Client: How can a small helical protein grip a surface that mixes an exposed phenylalanine, small alanines and threonines, and charges of both signs? The greasy parts offer little unless they are covered, and each charge needs a suitable partner. The surface belongs to an Ig-like domain-containing protein from Rhabditida, and the binder is an 82-residue minibinder.
Target: MEDGSSPSRRPYIRLTSFLNNVTKNAGDEVRFKCEAAGNPLPLQFSWLKNHAPVEKNRKTKIKNREYWSRLVITDLEVLDSGYYQCVVSNSFASVNTTAVLRN
Starting binder: GEEELERALSEFVGDLLGPDASEANVRLKKQFIRSEYERVGGDFDEALEPLVKVFSDTSDMSAATARPQLQIVLAAARPANQ

Here is the predicted structure of the unmutated complex.
């Protein structure tokens, strides 16, 4: 028996972009942008470095919008190197993408 | 047909992401559009505005710019007898 409900009402979440690995020099900046779509809204964006929340400090800026989040880290230092991950979730599920920052 | 759809997708995603986009991200955008059309059962009118909203929110492309291009993509996805 086929379900008569509209497919567009089924919950889902998916990435619409992947993070890319990046190599930078000290003093540079990096910009990571994470994009996704899903239902139900809202989407929640979280940023991790080496499996822990990105540290809040004066050189780190995160901007969140309905379908994307951007992480900018300025004045890069060797200690900023690591695995960076964007986790996107809604009440249904979560997805993530990961990249390496090397400096 | 499929050739028309792939050409329209390549043109739209190329305009959206620019020449320096990774192949993986180009492919992911194309697959997202195809998946959304399938998710709504091939319904042109149900697919259009959600796609316009996602792409105008995630890029510098305005809704006014995105809509006509996405209309071309979705028209190419329709069977010829629609």
């Amino acid at each position: 028996m086929e379900d008569g409900s509209s497919p567009s009402r089924r919950p889902y979440i998916r990435l619409t972009s992947f993070l890319n690995n990046v190599t930078k020099n000290a003093g540079d900046e990096v910009r990571f942008k994470c994009e996704a779509a899903g239902n139900p809204l809202p989407l929640q964006f979280s940023w991790l470095k080496n499996h822990a929340p990105v540290e809040k400090n004066r050189k780190t800026k995160i901007k969140n919008r309905e379908y994307w989040s951007r992480l900018v880290i300025t004045d890069l230092e060797v200690l900023d190197s690591g695995y960076y991950q964007c986790v996107v979730s809604n009440s249904f599920a979560s997805v993530n993408t990961t990249a390496v920052l090397r400096n | 047909g499929e050739e028309e759809l792939e050409r329209a997708l390549s043109e739209f995603v190329g305009d959206l992401l620019g020449p320096d986009a990774s192949e993986a991200n180009v492919r992911l955008k194309k697959q997202f559009i195809r998946s959304e059309y399938e998710r709504v059962g091939g319904d042109f009118d149900e697919a259009l505005e959600p796609l316009v909203k996602v792409f105008s929110d995630t890029s510098d492309m305005s809704a006014a710019t995105a809509r006509p291009q996405l209309q071309i993509v979705l028209a190419a996805a329709r069977p010829a007898n629609q």

Consultant: Two binder helices do the work. On helix 2, Leu28 covers target residues Leu15 to Phe18, Phe32 sits on Thr16 and Ala37, and Lys29 pairs with Glu35. On helix 3, Lys53 pairs with target Glu66, while Asp57 and Thr58 work around Tyr67 and Trp68. Structures and binding effects here are all computed estimates, and only experiments could confirm them.

Client: Start on helix 3. Asp57 forms a salt bridge with target Arg65, hydrogen-bonds to the backbone of Tyr67 and packs on its ring, and its own backbone hydrogen-bonds to Trp68. Gain, loss or no change from Asp57Pro?

Consultant: Loss, and a large one by prediction. The model finds no trustworthy placement for this mutant, so its new contacts can't be read. Proline removes the acid's charge and tends to disturb helices, which probably explains the damage. The running best keeps Asp57.

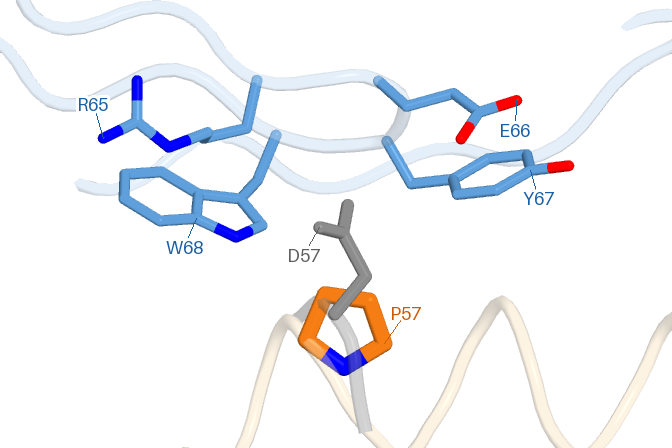
Asp57Pro in close-up, with the old side chain in gray, the new one in orange and target residues Arg65, Glu66, Tyr67 and Trp68 in blue. Only one of the repeated predictions is pictured each time, with dashes for its possible hydrogen bonds; the text follows the consensus of the predictions, so the two can differ.

Client: On helix 2, Glu36 hydrogen-bonds to target Tyr12. Assume Glu36Tyr were introduced. Is binding to the target predicted to drop?

Consultant: Yes, predicted to drop sharply. Again the mutant has no reliable modelled pose, so nothing can be said about what Tyr36 touches. The swap trades a charged acid for a bulky, neutral ring, and losing that negative charge may be what hurts. Glu36 stays.

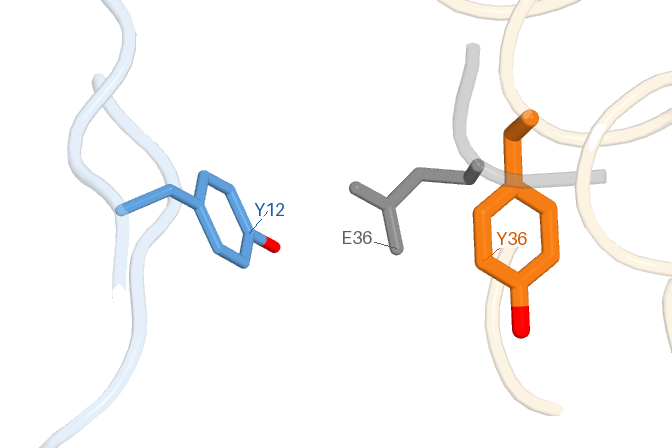
Glu36Tyr in close-up, with target Tyr12.

Client: Leu28, also on helix 2, packs across target Leu15, Thr16, Ser17 and Phe18. What does Leu28Val do to the binder's affinity for the target?

Consultant: It is predicted to raise it, plainly. Val28 touches less, keeping only Thr16 and Phe18, so the contact list doesn't explain the gain. Perhaps a smaller greasy side chain simply fits better here. The running best now carries Val28.

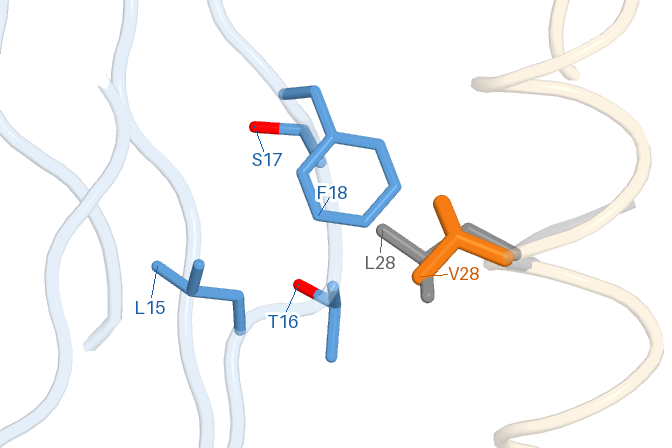
Leu28Val in close-up, with target Leu15, Thr16, Ser17 and Phe18.

Client: With Val28 in place, look further along helix 2. Ser35 hydrogen-bonds to target Arg14. Gain, loss or no change from Ser35Asp?

Consultant: Gain, and a large one by prediction. Asp35 forms a salt bridge with Arg14 where serine had only a hydrogen bond. An acid facing a positively charged arginine is a natural match, which likely accounts for the improvement. Asp35 joins the running best.

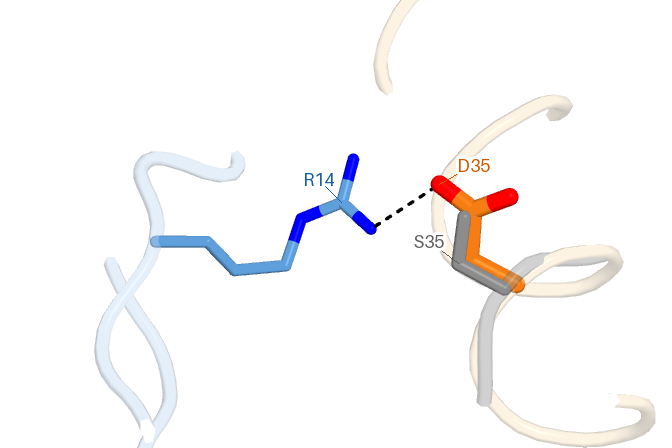
Ser35Asp in close-up, with target Arg14.

Client: Back to Glu36 and its hydrogen bond to target Tyr12. Assume Glu36Lys were introduced. Is binding to the target predicted to drop?

Consultant: Yes, by a wide margin. No dependable pose emerges, so the lysine's contacts are unknown. Like the tyrosine mutant, this one loses the acid, and it also adds a positive charge in the neighborhood of target Arg14. That fits the idea that position 36 favors a negative charge. The running best is unchanged.

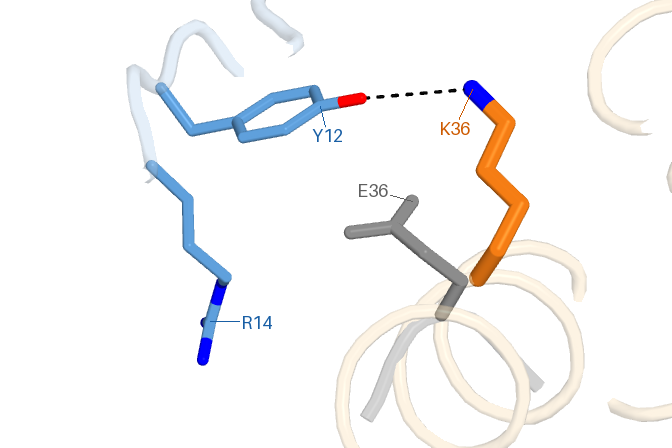
Glu36Lys in close-up, with target Tyr12 and Arg14.

Client: Glu46 is on helix 3, at the edge of the interface. It hydrogen-bonds to target Ser6 and Ser8 and packs on Ser8. What does Glu46Lys do to the binder's affinity for the target?

Consultant: It is predicted to lower it, plainly. Lys46 leaves the serines and comes only loosely near target Glu2. Elsewhere, binder Arg39 loses a hydrogen bond to the backbone of Pro7. Reversing the charge may be the trouble, though the contacts can't prove it. Glu46 is retained.

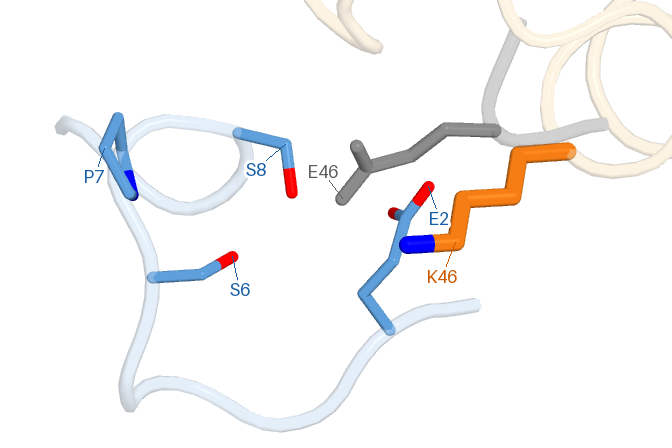
Glu46Lys in close-up, with target Glu2, Ser6, Pro7 and Ser8.

Client: Val54, on helix 3, packs on target Tyr67 alone. Gain, loss or no change from Val54Phe?

Consultant: Gain, a plain one by prediction. Phe54 still packs on Tyr67 and now also reaches Thr16, Ala36 and Ala37. The larger greasy ring probably covers more of the surface. There are costs: Lys53 no longer packs on Tyr67, and Arg39 loses its hydrogen bond to Pro7's backbone. The running best takes on Phe54.

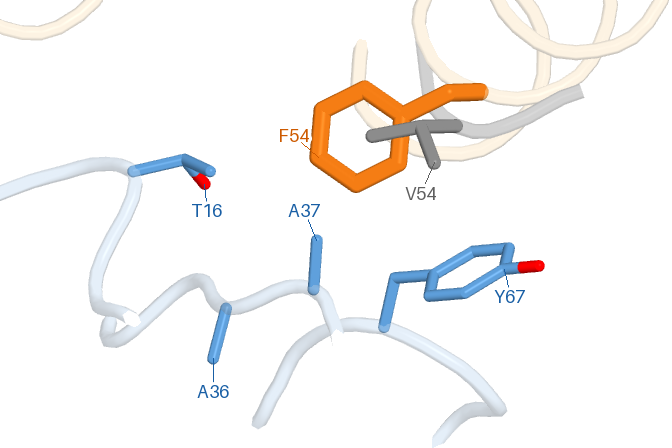
Val54Phe in close-up, with target Thr16, Ala36, Ala37 and Tyr67.

Client: Phe32, in the middle of helix 2, now packs on target Arg14, Thr16 and Ala37. Assume Phe32Trp were introduced. Is binding to the target predicted to drop?

Consultant: Yes, predicted to drop, by a plain amount. Trp32 touches the same three residues, and binder Asn25 even gains packing on Phe18. Glu36 does lose its hydrogen bond to Tyr12, but the contacts don't settle the cause. The extra bulk of tryptophan may be poorly accommodated. Phe32 remains.

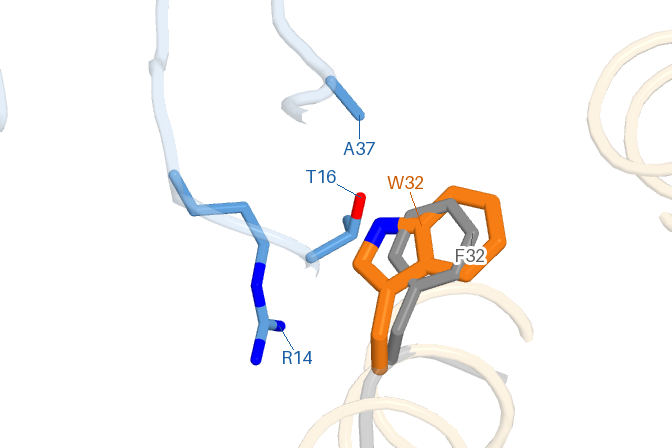
Phe32Trp in close-up, with target Arg14, Thr16 and Ala37.

Client: Return to Val28, which packs on target Thr16 and Phe18. What does Val28Gly do to the binder's affinity for the target?

Consultant: It is predicted to lower it severely. The model can't place this mutant credibly, so there are no new contacts to describe. Glycine has no side chain to cover Thr16 or Phe18, and it tends to loosen a helix; either could contribute. The running best holds on to Val28.

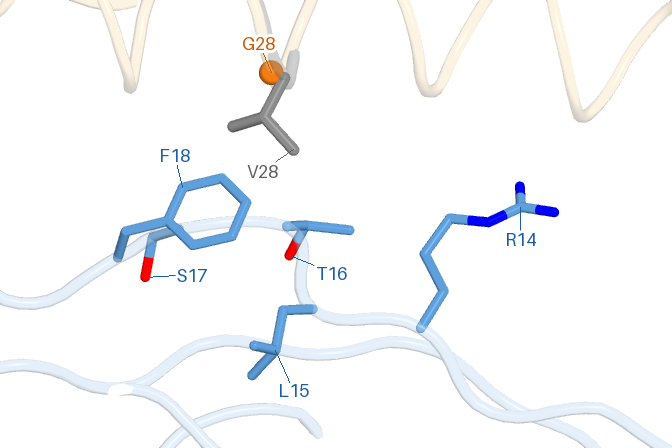
Val28Gly in close-up, with target Arg14, Leu15, Thr16, Ser17 and Phe18.

Client: Thr58, on helix 3, makes a hydrogen bond to target Lys33 through its backbone, and packs on Glu35, Tyr67 and Trp68. Gain, loss or no change from Thr58Ile?

Consultant: No change of note is predicted. Ile58 keeps the backbone hydrogen bond and all three packing partners. Small shifts elsewhere go both ways: Asp57 regains a hydrogen bond to Tyr67's backbone, while Ala24 stops packing on Phe18. The preserved contacts likely explain the level result. The swap isn't carried forward.

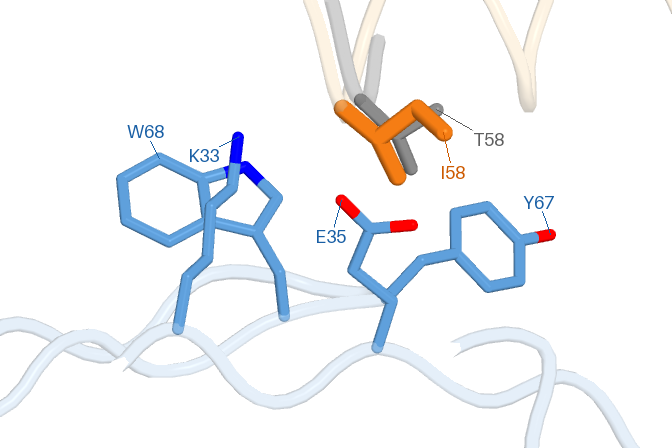
Thr58Ile in close-up, with target Lys33, Glu35, Tyr67 and Trp68.

Client: In the running best, Glu46 has just a hydrogen bond to target Ser8. Assume Glu46Val were introduced. Is binding to the target predicted to drop?

Consultant: No, predicted to stay about level. Val46 makes no lasting contact with the target, so that hydrogen bond seems to be worth little. This also suggests that the lysine mutant suffered from its positive charge more than from the missing acid. Glu46 stays in the running best.

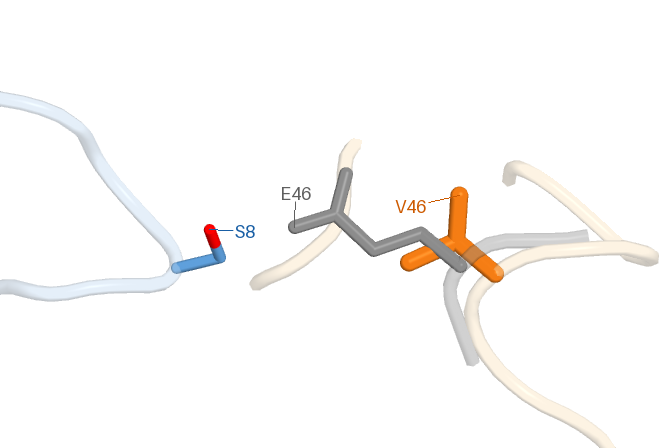
Glu46Val in close-up, with target Ser8.

Client: Lys29, on helix 2, has two jobs: a hydrogen bond to the backbone of target Thr16 and a salt bridge with Glu35. What does Lys29Tyr do to the binder's affinity for the target?

Consultant: It is predicted to lower it greatly. With no believable pose for the mutant, Tyr29's contacts can't be read. Tyrosine carries no positive charge to pair with Glu35, and that is the likeliest reason. Lys29 is kept.

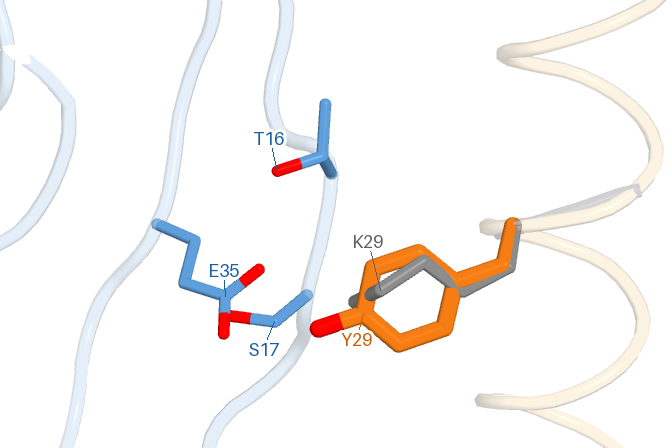
Lys29Tyr in close-up, laid onto the earlier design's pose, with target Thr16, Ser17 and Glu35.

Client: Asp35 now holds target Arg14 by a salt bridge. Gain, loss or no change from Asp35Tyr?

Consultant: Loss, again a large one by prediction. Tyr35 packs on Arg14, but the salt bridge is gone, and Phe32 no longer packs on that arginine. Touching Arg14 with a neutral ring appears to be a poor substitute for an opposite charge. Asp35 stands.

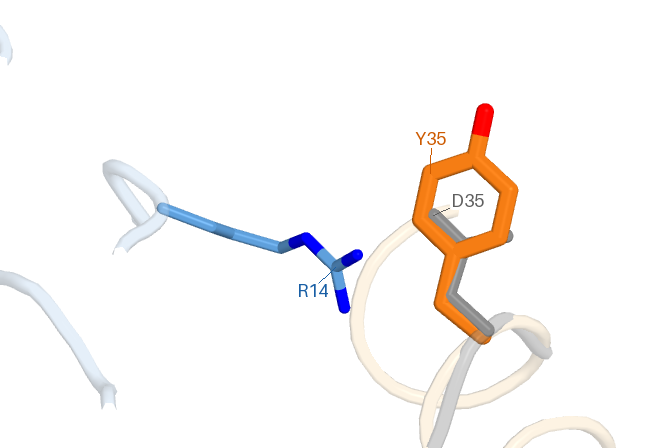
Asp35Tyr in close-up, with target Arg14.

Client: Phe54 packs on target Thr16, Ala36, Ala37 and Tyr67. Assume Phe54Gln were introduced. Is binding to the target predicted to drop?

Consultant: No, predicted to hold about level. Gln54 gives up Thr16 but still packs on Ala37 and Tyr67, and it hydrogen-bonds to the backbone of Ala36. That polar contact may offset the lost greasy cover. With no clear advantage, the running best keeps Phe54.

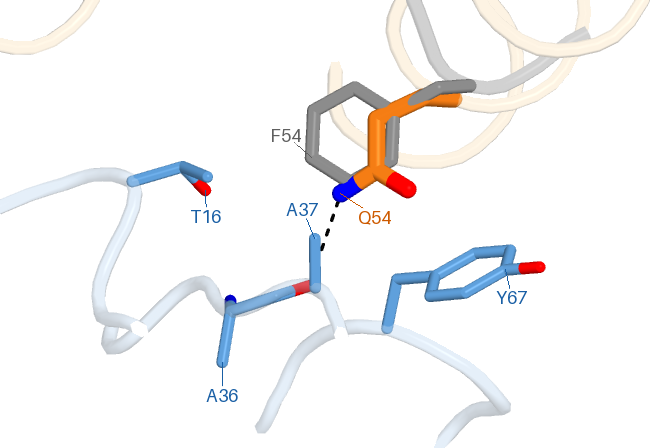
Phe54Gln in close-up, with target Thr16, Ala36, Ala37 and Tyr67.

Client: Pro50, one turn earlier on helix 3, has no lasting contact with the target. What does Pro50Phe do to the binder's affinity for the target?

Consultant: It is predicted to raise it, plainly. Phe50 itself only grazes Ala37 and Tyr67. Meanwhile, binder Asn25 gains packing on Phe18 and a hydrogen bond to Asn20, and Glu36 loses its hydrogen bond to Tyr12. A large greasy side chain near Ala37 and Tyr67 may help, but the contacts explain the gain only in part. Phe50 enters the running best.

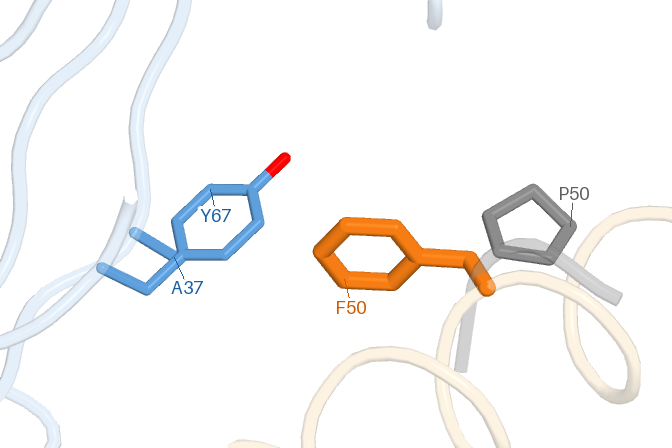
Pro50Phe in close-up, with target Ala37 and Tyr67.

Client: Ala24, near the start of helix 2, packs on target Phe18. Gain, loss or no change from Ala24Val?

Consultant: No meaningful change is predicted. Val24 still packs on Phe18. Asp35 adds packing on Arg14, while Asn25 loses its hydrogen bond to Asn20. Both side chains are small and greasy, so a similar result is unsurprising. Ala24 stays.

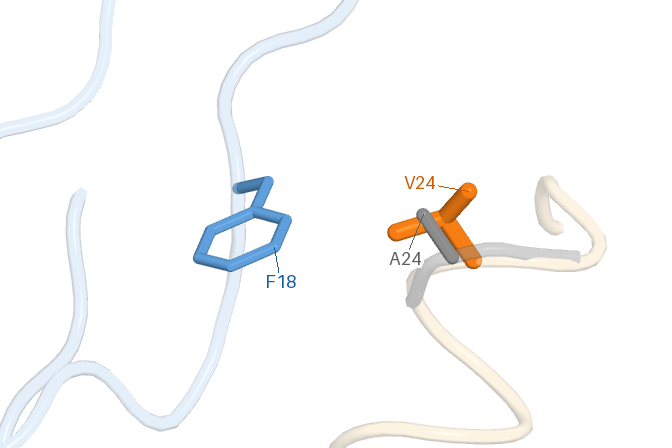
Ala24Val in close-up, with target Phe18.

Client: Gln31, on helix 2, only skims target Arg14. Assume Gln31Ala were introduced. Is binding to the target predicted to drop?

Consultant: No, predicted to stay about level. Ala31 has the same glancing contact with Arg14, though Asn25 again loses its hydrogen bond to Asn20. The side chain at 31 probably contributes little either way. The running best keeps Gln31.

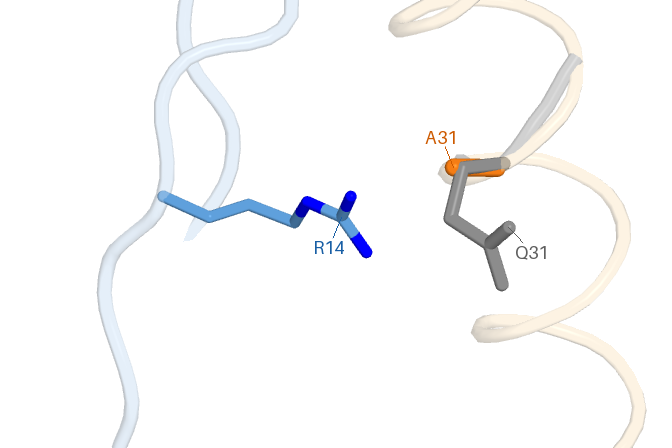
Gln31Ala in close-up, with target Arg14.

Client: Lys53, on helix 3, forms a salt bridge with target Glu66. What does Lys53Arg do to the binder's affinity for the target?

Consultant: Nothing meaningful is predicted; affinity holds about steady. Arg53 forms the same salt bridge with Glu66. Both residues carry a positive charge, which likely explains the tie. Lys53 remains.

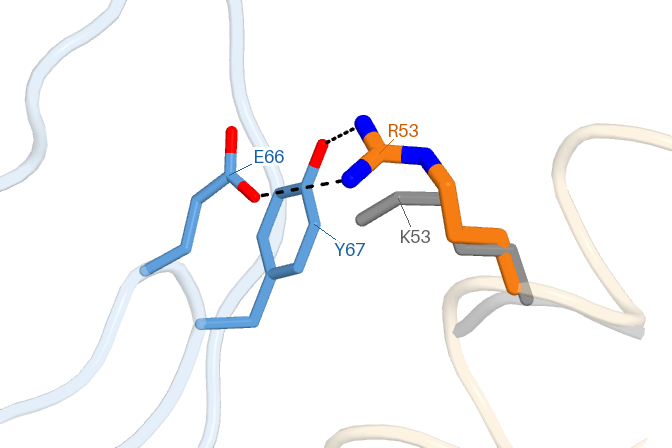
Lys53Arg in close-up, with target Glu66 and Tyr67.

Client: Which design comes out on top, and how does it differ from the start?

Consultant: The overall best is the running best with Val28, Asp35, Phe50 and Phe54, predicted to bind far better than the starting design.
Final binder: GEEELERALSEFVGDLLGPDASEANVRVKKQFIRDEYERVGGDFDEALEFLVKFFSDTSDMSAATARPQLQIVLAAARPANQ

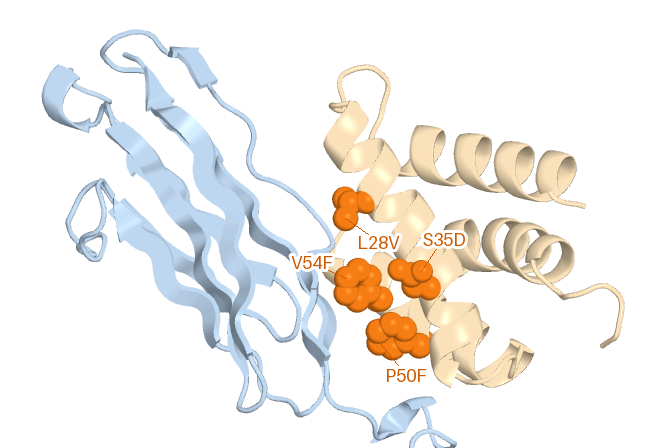
The whole final complex, with the target in pale blue, the binder in pale orange and the side chains that differ from the start as orange spheres.

Client: So what does this target want from a binder?

Consultant: The predictions favor matched charges first. Position 35 needs an acid to face target Arg14; serine and tyrosine both fare far worse. Position 29 favors lysine, which pairs with Glu35. Position 53 needs a positive charge for Glu66, and lysine or arginine serves equally well. Position 36 favors glutamate over tyrosine or lysine, although its hydrogen bond to Tyr12 can vanish in a better design, so that bond alone isn't the reason.

Greasy cover comes next. Position 28 favors valine over leucine, and glycine is to be avoided. Phenylalanine is preferred to tryptophan at 32. At 54, phenylalanine improves on valine, but glutamine matches it, so reach seems to matter more than greasiness alone. Phenylalanine also helps at 50, for reasons only partly visible. A small greasy residue is enough at 24.

Keep proline out of position 57, and avoid lysine at 46, where glutamate and valine are about equal. Positions 58 and 31 tolerate the single swap tried at each. Above all, contact counts can mislead: Val28 touches less than leucine yet is predicted to do better, and Tyr35 still touches Arg14 yet is predicted to do far worse.